# Nanobody design against a HicA family toxin

The target is a type II toxin-antitoxin system HicA family toxin from Haloferacales.

Target sequence: MSGPPRDFSGREIVSVLSSFGYRKDRQRGSHAIMKYTNPDTNEVRTVTVPLHDRVKIGTLQSIAEQCGADDFDAWCRWIDEHR

Starting nanobody, numbered sequentially along the chain: EVQLVESGGGLVQAGGSLRLSCAASGSTSTSIEMRWYRQAPGKQRELVASITIVDITKYVDSVKGRFTISRDNAENTLYLQMNSLKPEDTAVYYCWDRRSPISDTSYWGQGTQVTVSS

All structures and binding outcomes here are computed predictions, not laboratory measurements.

Round 1. Arg98Gln/Ile102Phe changes two CDR3 residues whose contacts are unknown, as the starting design has no reliable pose. The variant is predicted to outperform the start and becomes the running best. Gln98 grazes the target's Trp78, while Phe102 packs against its Cys67, Ala69, Trp75 and Trp78. An aromatic ring plausibly suits this hydrophobic patch, though the two replacements are not tested separately.

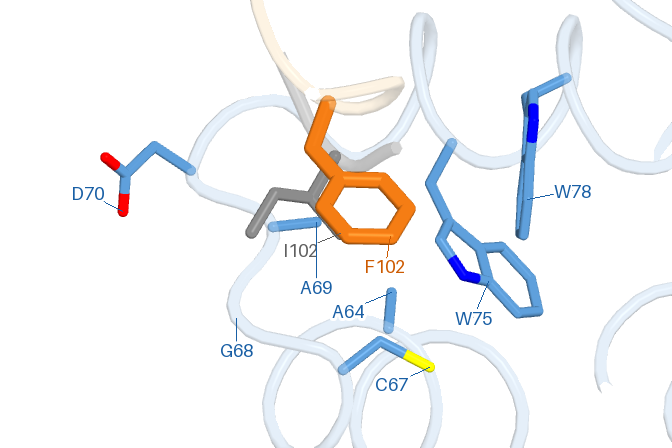
Ile102Phe near the target's Cys67, Ala69, Trp75 and Trp78, with the old side chain gray, the new one orange and target residues blue. The close-ups each come from a single predicted structure, whose polar contacts are dashed; the text goes by what most predictions agree on, which may be fewer bonds.

Round 2. Ser29Tyr/Ile32Tyr alters CDR1, where Ser29 brushes the target's Asp40 and Ile32 packs against its Phe20. This variant is predicted to be a weaker binder than the running best and is dropped. It has no dependable pose. The bulky rings may crowd the interface, but either could be responsible.

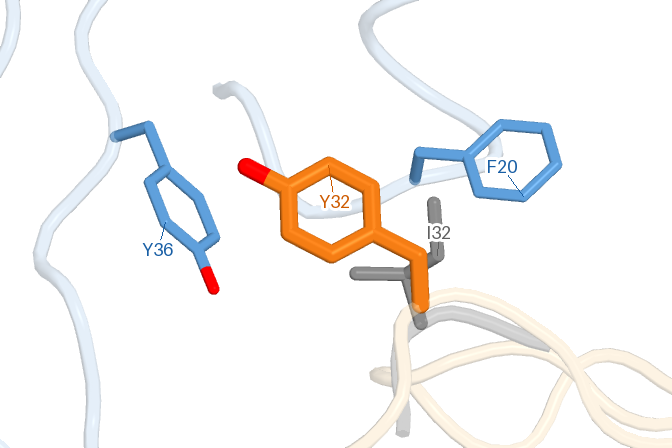
Ile32Tyr beside the target's Phe20 and Tyr36.

Round 3. Arg35Ser replaces a CDR1 arginine that forms a salt bridge with the target's Glu81. With it applied, predicted binding is greatly reduced, and Arg35 stays. The binder can no longer be placed with confidence, probably because serine has neither the charge nor the reach to pair with the glutamate.

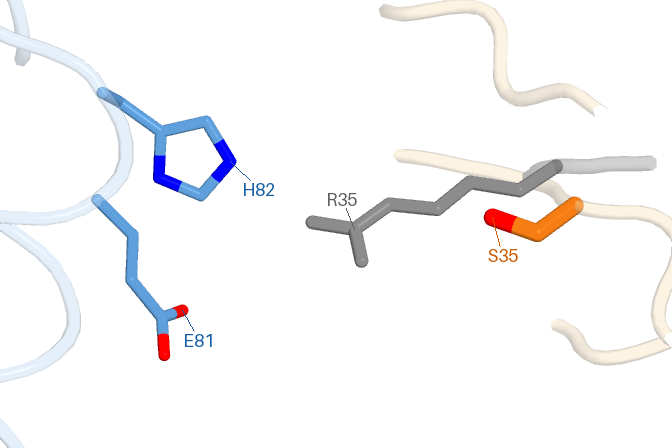
Arg35Ser with the target's Glu81 and His82.

Round 4. Ser29Lys returns to the CDR1 serine that lightly touches the target's Asp40. The variant is modelled as about as good a binder as the running best and is not kept. Lys29 also just brushes Asp40, forming no salt bridge. A nearby opposite charge apparently adds little without close pairing.

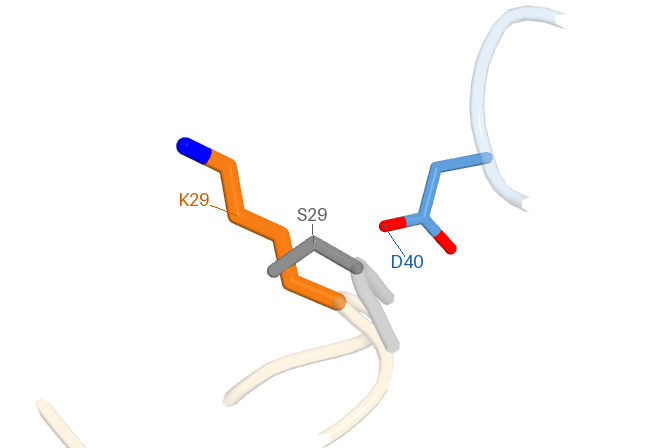
Ser29Lys near the target's Asp40.

Round 5. Thr52Ser changes a CDR2 residue that hydrogen-bonds to the backbone of the target's Ser19 and packs against its Ser19 and Phe20. Predicted target engagement falls relative to the running best, so Thr52 remains. The pose becomes uncertain. Serine retains the hydroxyl, which suggests that threonine's methyl group matters, for packing or for orienting the hydrogen bond.

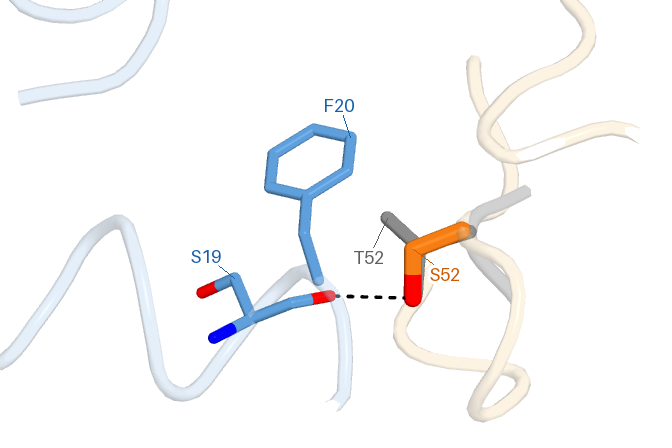
Thr52Ser with the target's Ser19 and Phe20.

Round 6. Ile32Leu/Phe102Tyr changes the CDR1 residue against the target's Phe20 and the CDR3 ring against its Cys67, Ala69, Trp75 and Trp78. Computed binding stays about level, and neither replacement is kept. Leu32 still packs on Phe20. Tyr102 keeps the ring's contacts, adds the target's Gly68 and makes a backbone-to-backbone hydrogen bond with its Asp71. Both positions seem to tolerate similar side chains.

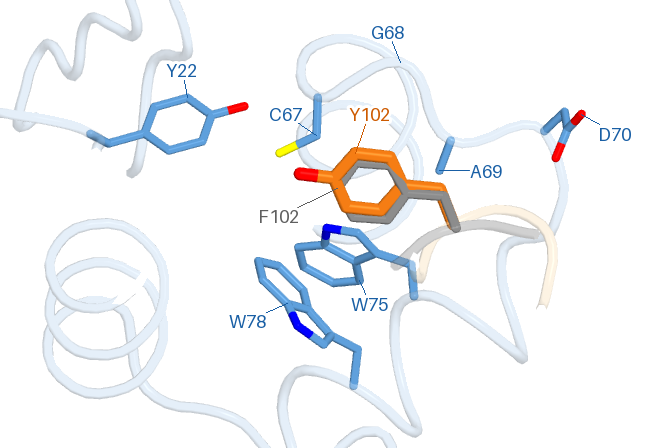
Phe102Tyr among the target's Cys67, Gly68, Ala69, Trp75 and Trp78.

Round 7. Val54Asn replaces a CDR2 valine that rests against the target's Ser19. The binder is predicted to underperform the running best by a wide margin, and Val54 stays. No reliable pose emerges. One lost contact hardly explains so large a drop; the branched, nonpolar side chain may also support the loop's shape.

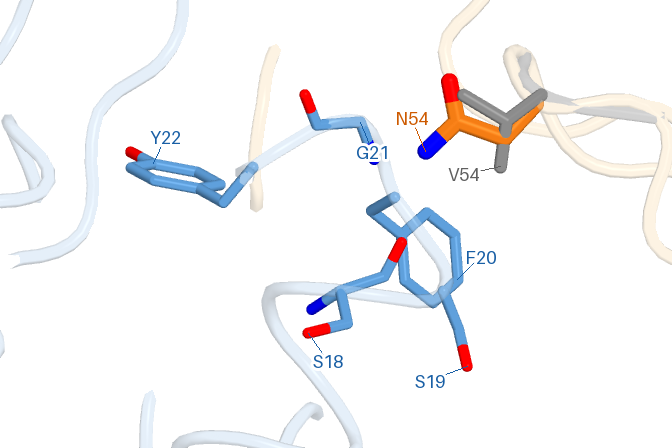
Val54Asn laid onto the earlier design's pose, near the target's Ser18, Ser19, Phe20 and Gly21.

Round 8. Ser100Arg changes a CDR3 serine with no persistent target contact. This variant is predicted to be a much stronger binder and becomes the running best. Arg100 forms a salt bridge with the target's Asp70. Packing also grows elsewhere: the binder's Ile32 and Gln98 settle against the target's Trp78, and Phe102 reaches its Leu17. The charge pair probably anchors CDR3 and helps its neighbors seat.

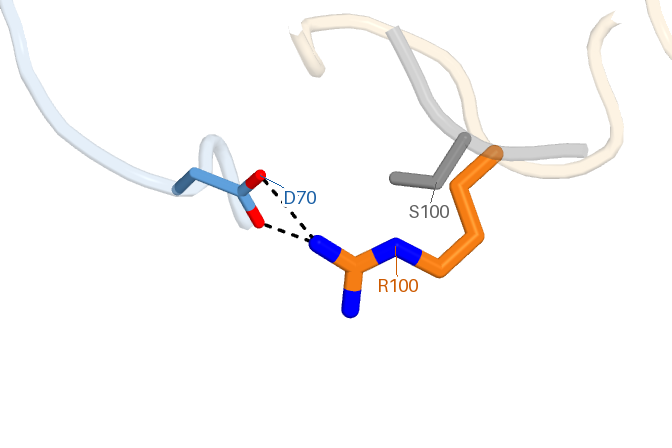
Ser100Arg with the target's Asp70.

Round 9. Val54Ile adds a carbon to the CDR2 side chain lying against the target's Ser19. With it applied, predicted binding is roughly maintained, and valine is retained. Ile54 packs on both Ser19 and Gly21 of the target. Alongside round 7, this suggests that a branched, nonpolar residue is what counts and extra size offers little.

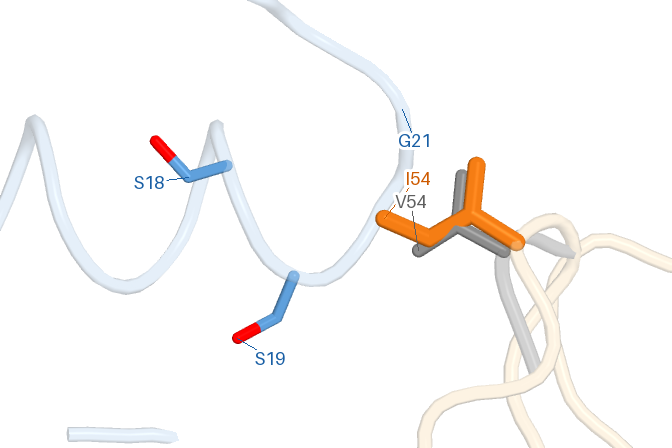
Val54Ile beside the target's Ser18, Ser19 and Gly21.

Round 10. Phe102Ala removes the CDR3 ring that packs against the target's Leu17, Cys67, Ala69, Trp75 and Trp78, at a residue whose backbone hydrogen-bonds to that of the target's Asp70. The variant is modelled as a worse binder than the running best and is discarded. The pose shifts, leaving Ala102 only grazing the target's Glu81. A methyl group is presumably too small to hold the hydrophobic patch.

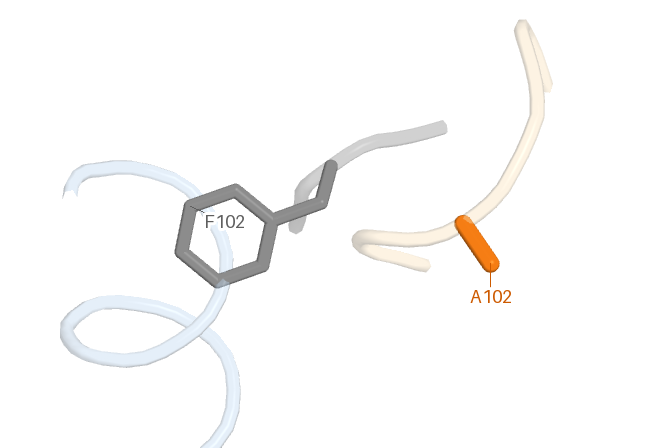
Phe102Ala with the old binder laid onto the new pose and no target residue close enough to draw.

Round 11. Asp104Glu lengthens a CDR3 side chain that forms a salt bridge with the target's Arg77. Predicted engagement is reduced relative to the running best, so Asp104 stays. Glu104 makes the same bridge, and the contacts do not explain the loss. The longer side chain may cost more to hold in place.

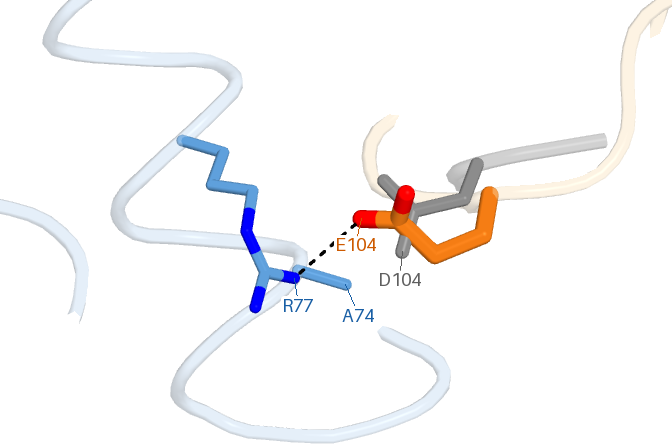
Asp104Glu near the target's Ala74 and Arg77.

Round 12. Gln98Trp replaces the CDR3 glutamine packed against the target's Trp78. Computed binding goes down sharply, and Gln98 is retained. The variant has no trustworthy pose. Although two tryptophans can stack, there is probably too little room here for a large, rigid ring.

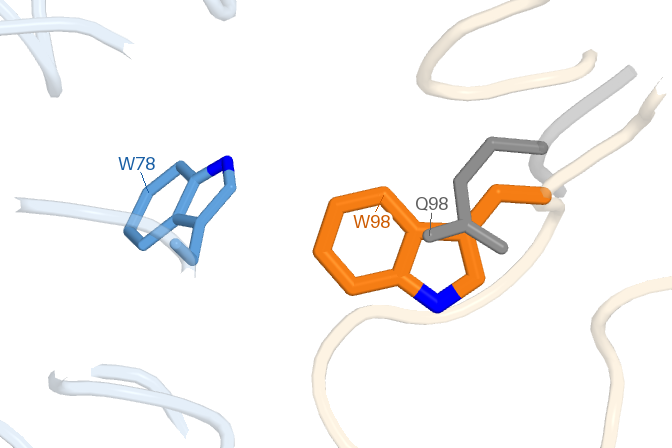
Gln98Trp beside the target's Trp78.

Round 13. Phe102Ala/Ser103Tyr changes the CDR3 ring in the hydrophobic patch and the adjacent serine, which hydrogen-bonds to the target's Asp70. The binder is predicted to underperform the running best and is set aside. It takes a different pose, in which neither new residue keeps steady contact with the target. The loss resembles that of Phe102Ala alone, so a ring one position along does not appear to compensate.

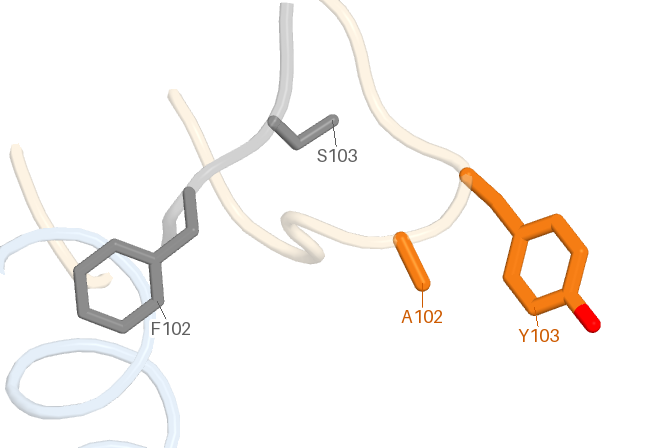
Phe102Ala/Ser103Tyr with the old binder laid onto the new pose and no target residue near enough to show.

Round 14. Thr28Leu/Phe102Leu changes a CDR1 threonine that skims the target's Asp40, together with the CDR3 ring against its Trp75 and Trp78. This variant is predicted to be a far weaker binder than the running best and is not kept. In the altered pose, Leu28 has no lasting target contact and Leu102 only brushes the target's Glu81. Leucine may be a poor substitute for the flat ring, but Thr28Leu could share the responsibility.

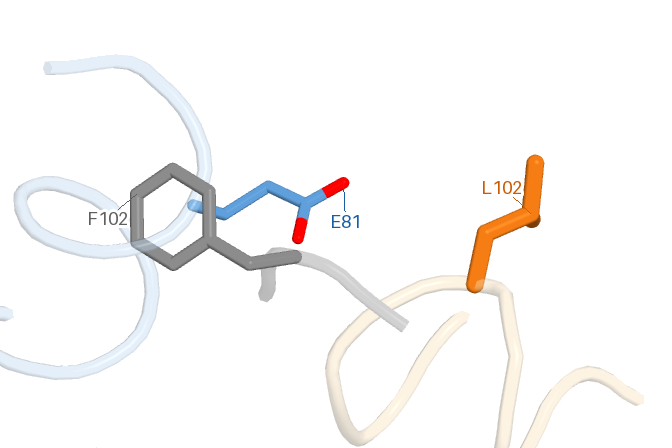
Phe102Leu near the target's Glu81, with the old binder laid onto the new pose.

Round 15. Glu33Tyr/Phe102Ala pairs removal of the same CDR3 ring with a change in CDR1, where Glu33 packs against the target's Phe20 and hydrogen-bonds to its His82. With both applied, predicted binding is greatly reduced, and the pair is dropped. The pose is unresolved. The loss exceeds that of Phe102Ala alone, suggesting that tyrosine adds a cost, perhaps through crowding or by disrupting the His82 bond.

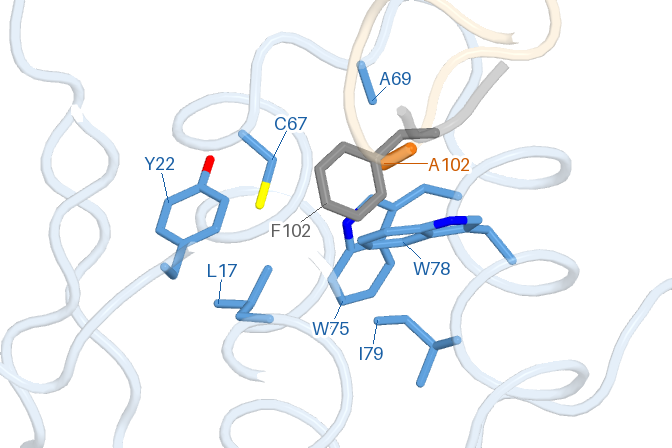
Phe102Ala with the target's Leu17, Cys67, Ala69, Trp75 and Trp78.

Round 16. Arg100Gly removes the CDR3 side chain that forms a salt bridge with the target's Asp70. The variant is modelled as a much worse binder than the running best, and Arg100 stays. No convincing pose remains. As in round 8, the charge pair appears valuable, and glycine may also make the loop too flexible.

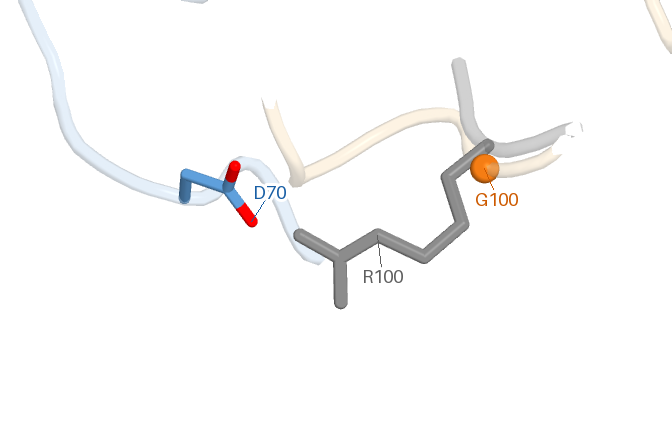
Arg100Gly laid onto the earlier design's pose, with the target's Asp70.

Round 17. Pro101Met replaces a CDR3 proline that packs against the target's Trp78. Predicted engagement improves, and this variant becomes the running best. Met101 keeps that contact and reaches the target's Phe20, Tyr22 and Tyr36, while the binder's Phe102 and Ser103 lose their hydrogen bonds to the target's Asp70. Fitting a flexible, nonpolar side chain among four aromatic residues probably outweighs those bonds.

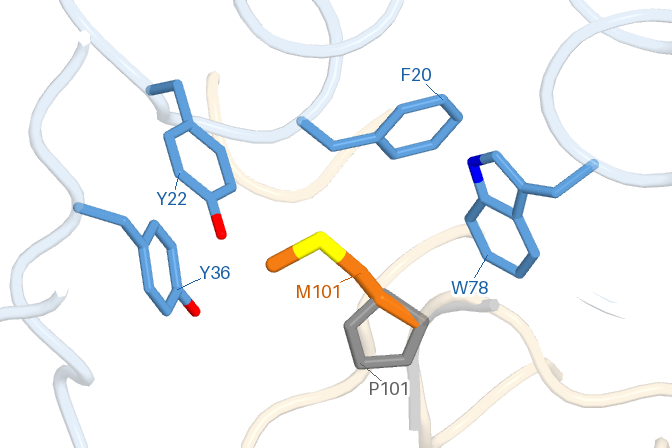
Pro101Met among the target's Phe20, Tyr22, Tyr36 and Trp78.

Round 18. Ser29Thr adds a methyl group to the CDR1 serine that grazes the target's Asp40. Computed binding stays about the same, and serine is retained. Thr29 touches Asp40 just as lightly. As with lysine in round 4, this position seems too peripheral to contribute much.

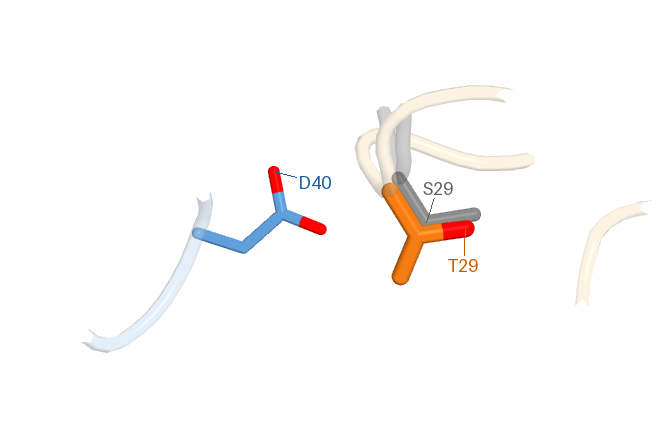
Ser29Thr near the target's Asp40.

The overall best is the round 17 design, carrying Arg98Gln/Ser100Arg/Pro101Met/Ile102Phe, all in CDR3. It has a confidently modelled interface and is predicted to bind far better than the start.

Final sequence: EVQLVESGGGLVQAGGSLRLSCAASGSTSTSIEMRWYRQAPGKQRELVASITIVDITKYVDSVKGRFTISRDNAENTLYLQMNSLKPEDTAVYYCWDQRRMFSDTSYWGQGTQVTVSS

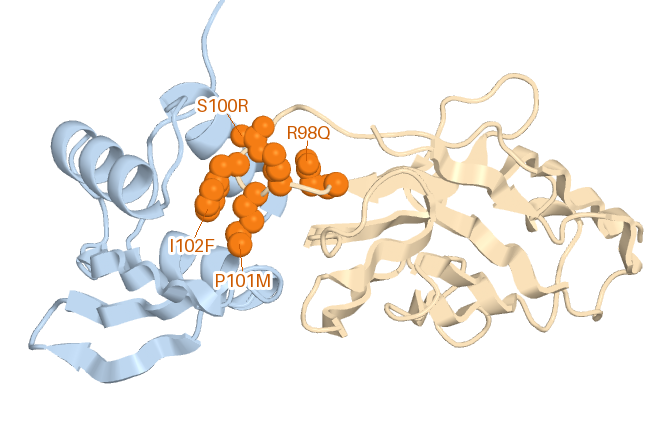
The whole final complex, with the target pale blue, the binder pale orange and side chains that differ from the start as orange spheres.

The predictions favor a binder that covers the target's aromatic, largely helical surface around Phe20 and Trp78. In CDR3, that means an aromatic ring at 102 against the target's Leu17, Cys67, Trp75 and Trp78, methionine at 101 among its aromatic residues, and glutamine at 98 against its Trp78. CDR1 and CDR2 extend the cover with an aliphatic residue at 32 and Ile53 on the target's Phe20, plus Thr52 and Ile56 on its Ser19. Binder position 54 does best with valine or isoleucine.

Around this core, the predictions favor matched polar partners: the binder's Arg35 with the target's Glu81 and His82, Glu33 with His82, Asp104 with Arg77, and Thr30 with Asp40. Arginine is also strongly favored at binder position 100, although its bridge to the target's Asp70 is not among the final model's main contacts.

The models argue against alanine at binder position 102, tryptophan at 98, asparagine at 54, serine at 35 and glycine at 100, and probably tyrosine at 33. Even the conservative Thr52Ser and Asp104Glu reduce predicted binding, while lysine or threonine at 29 brings no gain.